# A nanobody against a helical surface of a Bacillaceae tRNA methyltransferase

The surface this nanobody covers on its target, a tRNA methyltransferase from Bacillaceae, is mostly helical, with aliphatic and aromatic side chains set among lysines and a glutamate. All structures and binding effects described here are predicted by computation, and none is measured in a laboratory.

Target sequence, possibly a single domain: MGIFKQIVNNKINRMSVKELLKYSKKYDVSLTDTQAATLVNIMKEKKVDIFNVEERKELIKKIARVTDQQTARKINQLIQELIAK

Starting nanobody: EVQLVESGGGLVQPGRSLTLSCAASGFTGPIAIAGWYRQAPGKQRELVAAIFLLGTYYADSVKGRFTISRDNAKNSIYLQMNSLRPEDTALYYCAIRPRRGGSGGDYDSSFYWGQGTQVTVSS

The two are predicted to dock like this:
Amino acid sequence: MGIFKQIVNNKINRMSVKELLKYSKKYDVSLTDTQAATLVNIMKEKKVDIFNVEERKELIKKIARVTDQQTARKINQLIQELIAK
Amino acid sequence: EVQLVESGGGLVQPGRSLTLSCAASGFTGPIAIAGWYRQAPGKQRELVAAIFLLGTYYADSVKGRFTISRDNAKNSIYLQMNSLRPEDTALYYCAIRPRRGGSGGDYDSSFYWGQGTQVTVSS
Repeated sequence: MGIFKQIVNNKINRMSVKELLKYSKKYDVSLTDTQAATLVNIMKEKKVDIFNVEERKELIKKIARVTDQQTARKINQLIQELIAK
Repeated sequence: EVQLVESGGGLVQPGRSLTLSCAASGFTGPIAIAGWYRQAPGKQRELVAAIFLLGTYYADSVKGRFTISRDNAKNSIYLQMNSLRPEDTALYYCAIRPRRGGSGGDYDSSFYWGQGTQVTVSS
């Protein structure tokens, strides 16, 4: 399980704008190009361990600020599918 | 109850191919994460390949030789193993996490594991 956590965290933290837009479309999450770029820059400034509850909550707050509450809830649900034990 | 049954293991010569199958039952719908792990005697279990929401993963030791795939219609996960080497000898397990539904009901997000299928690569 530990190596899978590293793989997921690495993928999340190093996602390009193009990848983020691709996955947002695939999972029916509305992100503009500007929103995606902003989120990628936030991830570059401070890496997140999405398996850590407090770090994940802070990331979701930032996502909501960049987008909206509904979009943040959809993203949180997708993240929960990755990290549930 | 979710059940996973691996098949396709066996004894093969180096350089040959095998396809492992993992049939899942007791749920319907998308899979959030599917993976193949292996454990050789005296060694730690390692993740060999995975499919998850953000793409695929392969361990360096199998990259280019192994391919993970999924058939949603058959609720099955596959591992195509080409150019097999003696070092690939191990008990291979599949594991899955079903994707959550949209309702707020009680649904299980745990990983489910199979019993394993033995792969032996020897002259």

Numbering runs sequentially along each chain, not by an antibody scheme. At the start, the binder's CDR2 residues F52, L53, L54 and Y57 cover a patch that includes target I7, I12, M15, Y23, Y27 and L82. Binder I33 and L47 meet target F4, while R97 and R99 in CDR3 engage target A84 and E81, respectively. Every mutation is in the binder, and each mutant is made from and compared with the incumbent, the best design so far.

## I33L and A34G

With I33L and A34G in CDR1, predicted affinity decreases. Binder I33 rests against target F4, whereas A34 has no persistent partner. The mutant cannot be placed reliably, so altered packing at F4 and a loosened backbone are both only possibilities.

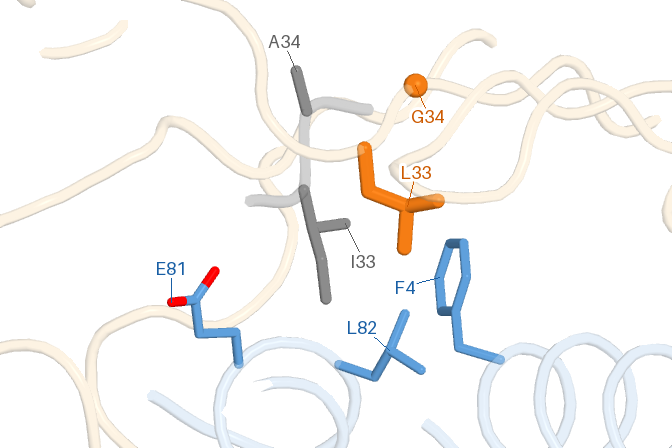
I33L and A34G near target F4, E81 and L82, with old side chains gray, new ones orange and target residues blue. These views use one predicted model apiece and draw its polar contacts as dashes; the text follows the consensus of the predictions, so the two can differ.

## L54V and R100N

L54V with R100N is predicted to be strongly deleterious. Binder L54 nestles among target K11, I12, M15, Y23 and L82, while R100 holds no lasting contact. The shorter valine may underfill this site, though there is no trustworthy pose to confirm it.

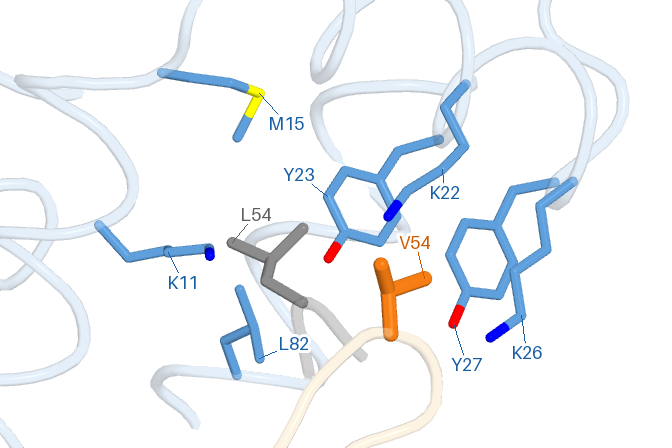
L54V, overlaid on the earlier pose, with target K11, M15, Y23, Y27 and L82.

## F52R and Y57G

The mutant carrying F52R and Y57G is far inferior by the score. Both original rings lie against target I7, and F52 also reaches L82. No convincing binding mode remains, plausibly because a charge and a glycine are poor cover for hydrophobic side chains.

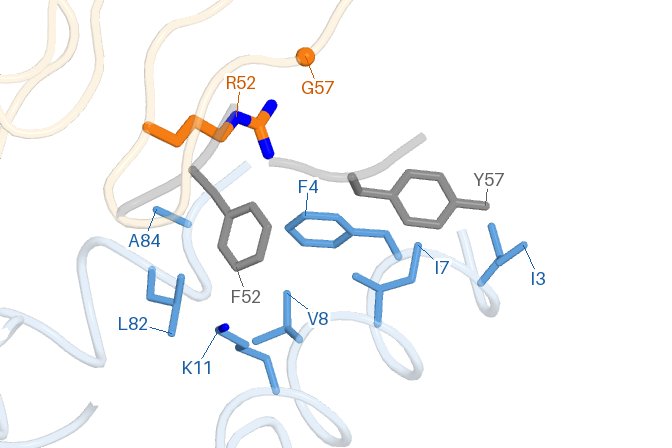
F52R and Y57G beside target I3, F4, I7, V8 and L82.

## I33L and R97F

Predicted affinity decreases sharply when I33L is paired with R97F. Binder R97 hydrogen-bonds to the backbone of target A84, which a phenyl ring cannot do. But the mutant's placement is uncertain, and I33L, beside target F4, may share the blame.

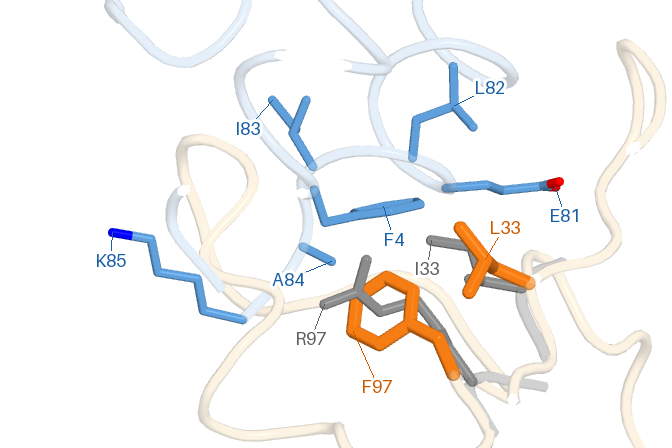
R97F and I33L, superposed on the earlier pose, with target F4 and E81 through K85.

## G55R and S109M

Together, G55R and S109M are predicted to be highly deleterious. Binder G55 only grazes target Y23, and S109 has no regular contact. The model settles on no clear pose, and these sparse contacts do not explain the loss.

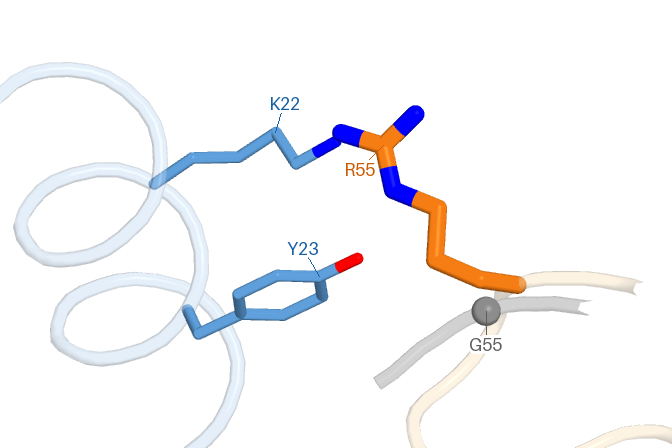
G55R, overlaid on the earlier pose, next to target K22 and Y23.

## L53M and R100N

With L53M and R100N, predicted affinity increases greatly, and this mutant replaces the starting design as incumbent. Binder M53 keeps leucine's backbone hydrogen bond to target Y27 and its packing against Y27 and L82, then extends to L78 and E81. The longer, flexible chain seems suited to following this helical surface. Binder N100 merely brushes target A84 and K85.

Elsewhere, binder A50 now meets target F4, F52 reaches V8, and D108 hydrogen-bonds to the I3 backbone. The contacts point toward methionine, but neither mutation is tested alone.

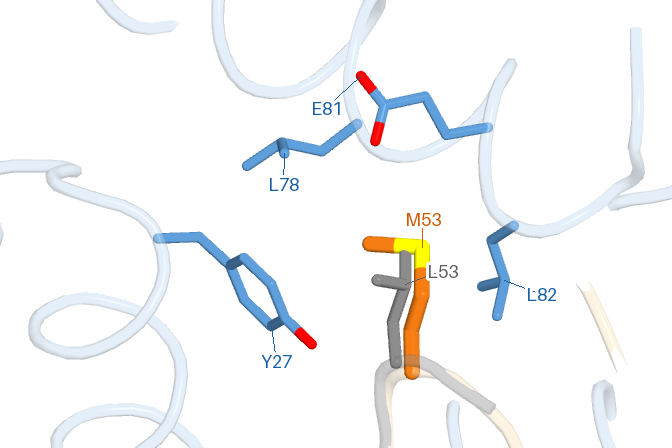
L53M among target Y27, L78, E81 and L82.

## Y57W and G102Y

Adding Y57W and G102Y gives a mutant far superior by the score, and both are carried forward in the new incumbent. Where binder Y57 touches only target I7, the broader indole spans I3 and I7, probably burying more hydrophobic surface. Position 102 has no stable contact before or after, although an indirect effect on CDR3 is possible.

Binder Y107 also gains target V8. The improvement comes despite the loss of A50's packing against target F4 and R97's hydrogen bond to target A84.

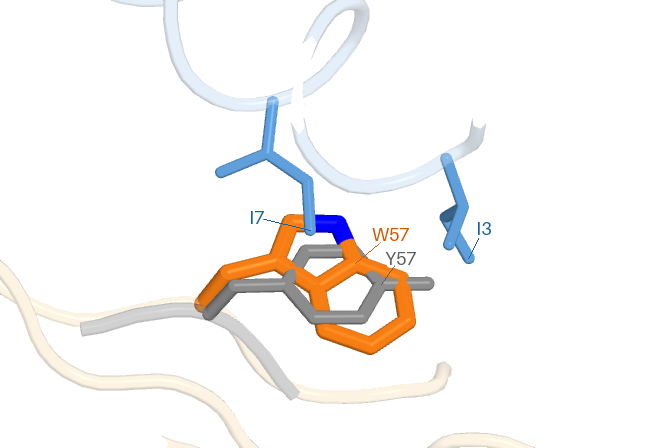
Y57W against target I3 and I7.

## I33V and W57F

I33V with W57F is predicted to be severely deleterious. Binder V33 still meets target F4, but F57 retains I7 and lets go of I3, suggesting that the smaller ring lacks reach. Binder Y107 also loses target V8 and A84, while A50 regains F4. The valine's share of the cost is unknown.

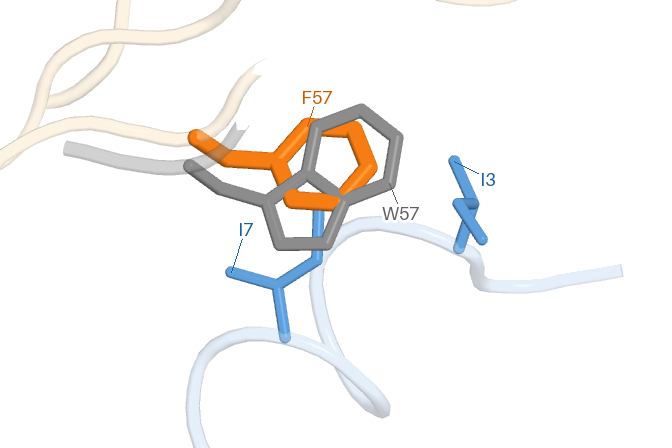
W57F beside target I3 and I7.

## M53V and W57Y

Predicted affinity decreases steeply with M53V and W57Y. The incumbent's M53 stretches from target Y27 to L78 and E81, and its W57 reaches I3. Both replacements are smaller and probably cover less, but no dependable pose emerges.

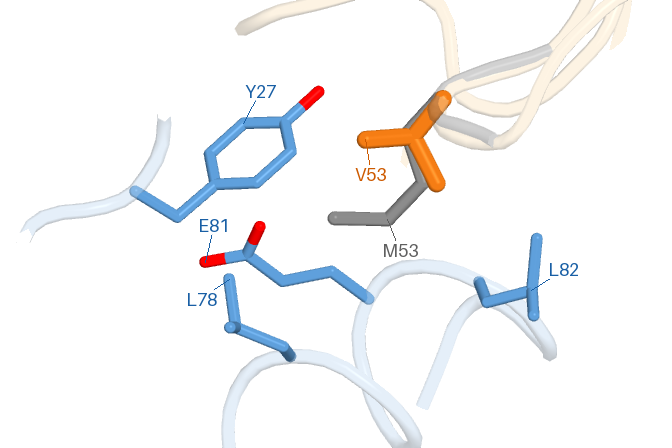
M53V with target Y27, L78, E81 and L82.

## M53L and W57Y

The double reversion, M53L and W57Y, is far inferior by the score. Binder L53 keeps target Y27, L78 and L82 but misses E81, Y57 misses I3, and Y107 loses V8. Since N100 and Y102 are still present, they cannot sustain the incumbent's advantage by themselves: M53, W57 or both must contribute.

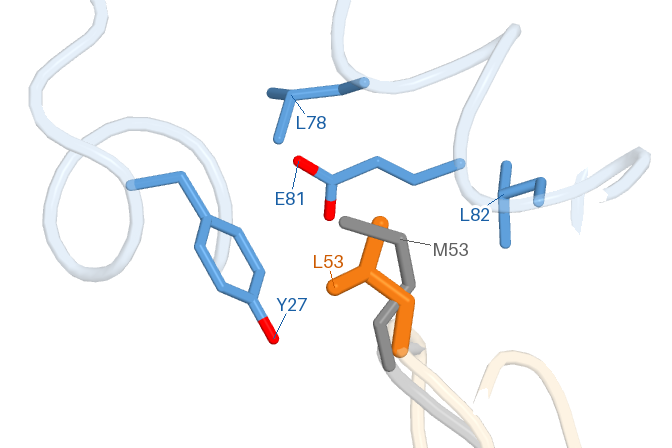
M53L among target Y27, L78, E81 and L82.

## M53W and L54V

Combining M53W with L54V decreases predicted affinity greatly. In the incumbent, these neighbours both lean on target L82, and their backbones hydrogen-bond to Y27 and Y23. A bulky indole beside a short, branched valine may spoil that fit, though the mutant's position is too uncertain to tell.

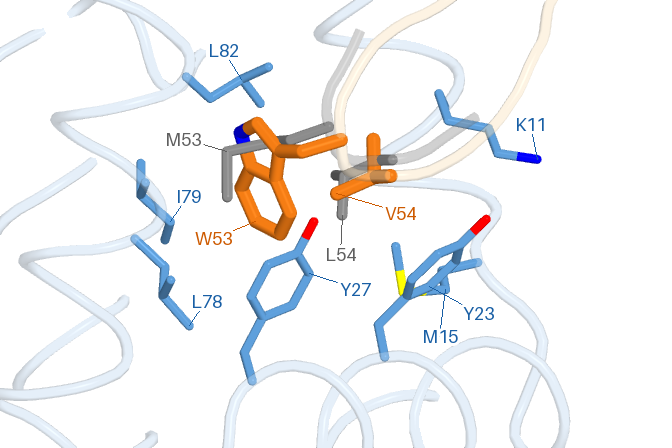
M53W and L54V near target M15, Y23, Y27, L78 and L82.

## N100Y and D108F

The CDR3 pair N100Y and D108F is predicted to be strongly deleterious. Binder D108 lies against target G2 and F4 and hydrogen-bonds to the backbone of I3, F4 and K5. This looks like a helix cap, in which a carboxylate accepts bonds from the free amides of the first turn. Phenylalanine cannot do that and finds no lasting contact.

Binder L47, F52 and Y107 also lose target F4, L82 and V8, respectively. Position 100 has no consistent partner in either design.

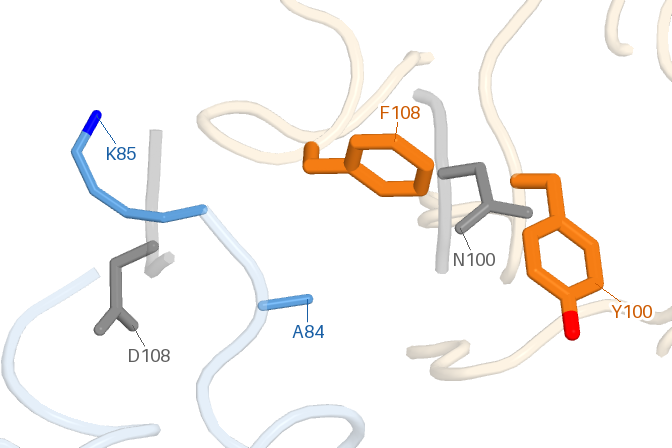
D108F and N100Y near target A84 and K85, with the old binder overlaid on the new pose.

## R99L and D108S

R99L with D108S is much inferior by the score. Binder L99 still touches target E81 but forfeits arginine's salt bridge. S108 leaves the start of the helix and only skims target K85, so a hydroxyl appears not to replace the carboxylate here. Binder D106 loses its salt bridge to target K5, and Y107 loses K5 and V8. Either mutation could drive the decline.

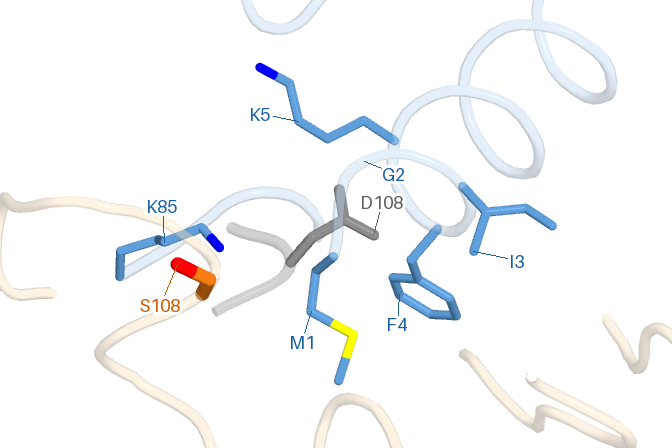
D108S with target M1 through K5 and K85.

## A50L and L54F

Predicted affinity decreases markedly with A50L and L54F. Locally the contacts look richer: binder L50 packs against target F4 and I7, which alanine hardly reaches, and F54 adds Y27 to leucine's partners. However, binder M53 loses target E81, D106 its bridge to K5, and Y107 its contact with V8. The extra bulk may keep the rest of the interface from seating.

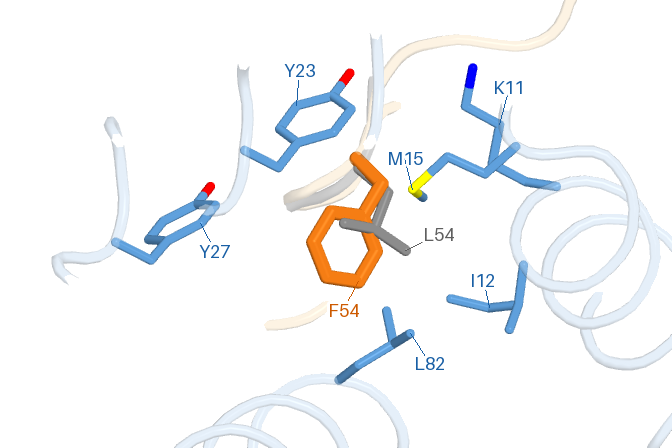
L54F among target K11, I12, M15, Y23, Y27 and L82.

## L54N and F111I

L54N and F111I together are predicted to be highly deleterious. Binder N54 abandons leucine's largely hydrophobic site, as a polar amide might, and just grazes target K22 and Y23. I111 keeps phenylalanine's contact with target F4.

The nanobody shifts, with the M53 backbone exchanging target Y27 for Y23. Binder L47 and F52 give up target F4 and I7, which R97 and I33 now touch.

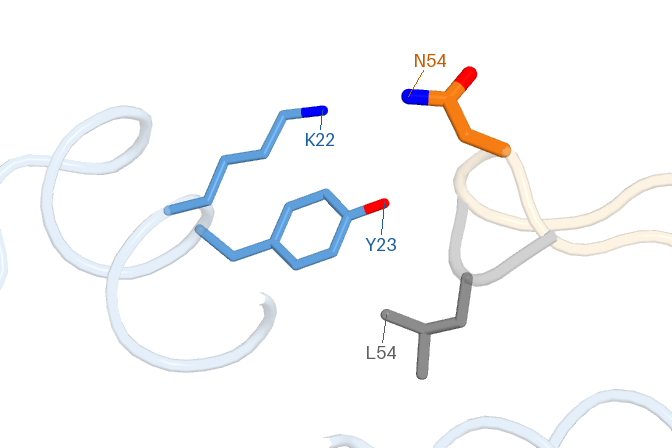
L54N by target K22 and Y23, with the old binder superposed on the new pose.

## P98W and D106E

The P98W and D106E mutant is inferior by the score. Binder E106 keeps aspartate's charge but not its salt bridge to target K5, hinting that geometry matters. P98 lightly touches target A84 and W98 finds no steady partner, yet removing a proline could reshape CDR3. Consistent with either cause, binder Y107 loses target V8 and A84 and its hydrogen bond to the L82 backbone.

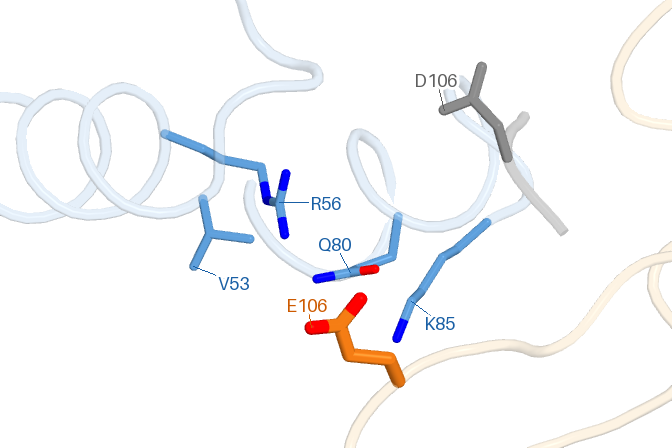
D106E with target V53, R56, Q80 and K85, the old binder overlaid on the new pose.

## D108V and F111I

With D108V and F111I, predicted affinity decreases sharply. Binder V108 cannot make aspartate's capping bonds and lies against target A84 instead, while position 111 loses F4. The binder moves, separating F52 from target L82, M53 from E81 and D106 from K5. Loss of the cap is a plausible cause, although F111I may contribute.

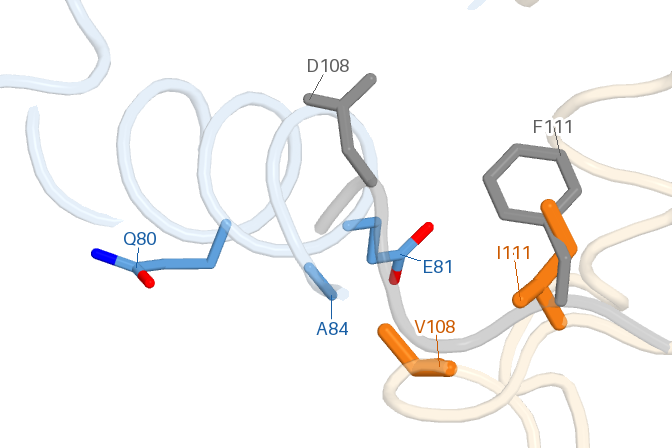
D108V and F111I near target Q80, E81 and A84, with the old binder superposed on the new pose.

## The final design: L53M, Y57W, R100N and G102Y

The best design overall carries L53M, Y57W, R100N and G102Y. It is far superior to the start by the score, and its interface is predicted with confidence.

Final nanobody: EVQLVESGGGLVQPGRSLTLSCAASGFTGPIAIAGWYRQAPGKQRELVAAIFMLGTWYADSVKGRFTISRDNAKNSIYLQMNSLRPEDTALYYCAIRPRNGYSGGDYDSSFYWGQGTQVTVSS

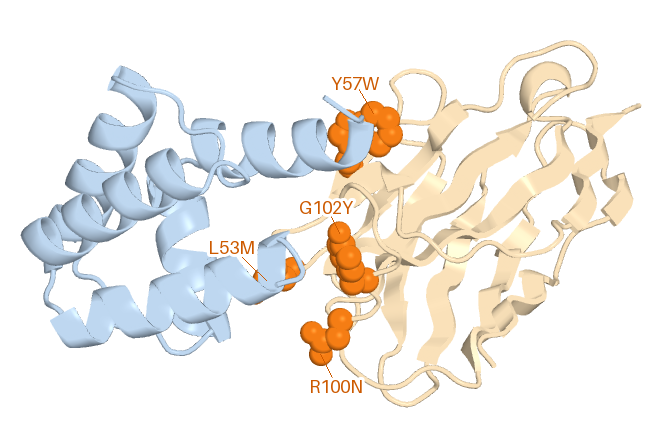
The final complex, with the target pale blue, the binder pale orange and side chains that differ from the start as orange spheres.

## What this target wants from a binder

Because the mutations come in pairs, preferences at single positions are inferences. In CDR2, the predictions favor hydrophobic side chains of closely matched size: F52 over target I7, V8 and L82, a flexible M53 running from Y27 to L78 and E81, L54 among I12, M15 and Y23, and a broad W57 across I3 and I7. The loop's backbone also hydrogen-bonds to target Y23 and Y27.

In CDR3, they favor D108 capping the target's first helix, with D106 and R99 forming salt bridges to target K5 and E81. Binder Y107 links the two ends of the target chain, touching F4, V8, I83 and A84. Target F4 is further enclosed by binder I33, Y37, L47 and F111. Binder positions 100 and 102 show no steady direct role.

The predictions disfavor shrinking binder positions 53 or 57, replacing L54 with something smaller, polar or aromatic, putting arginine at 52 or 55, and removing the carboxylate at 108. Extra bulk at 50, 53 or 54 also calls for caution, since a design can gain local contacts and still lose predicted affinity.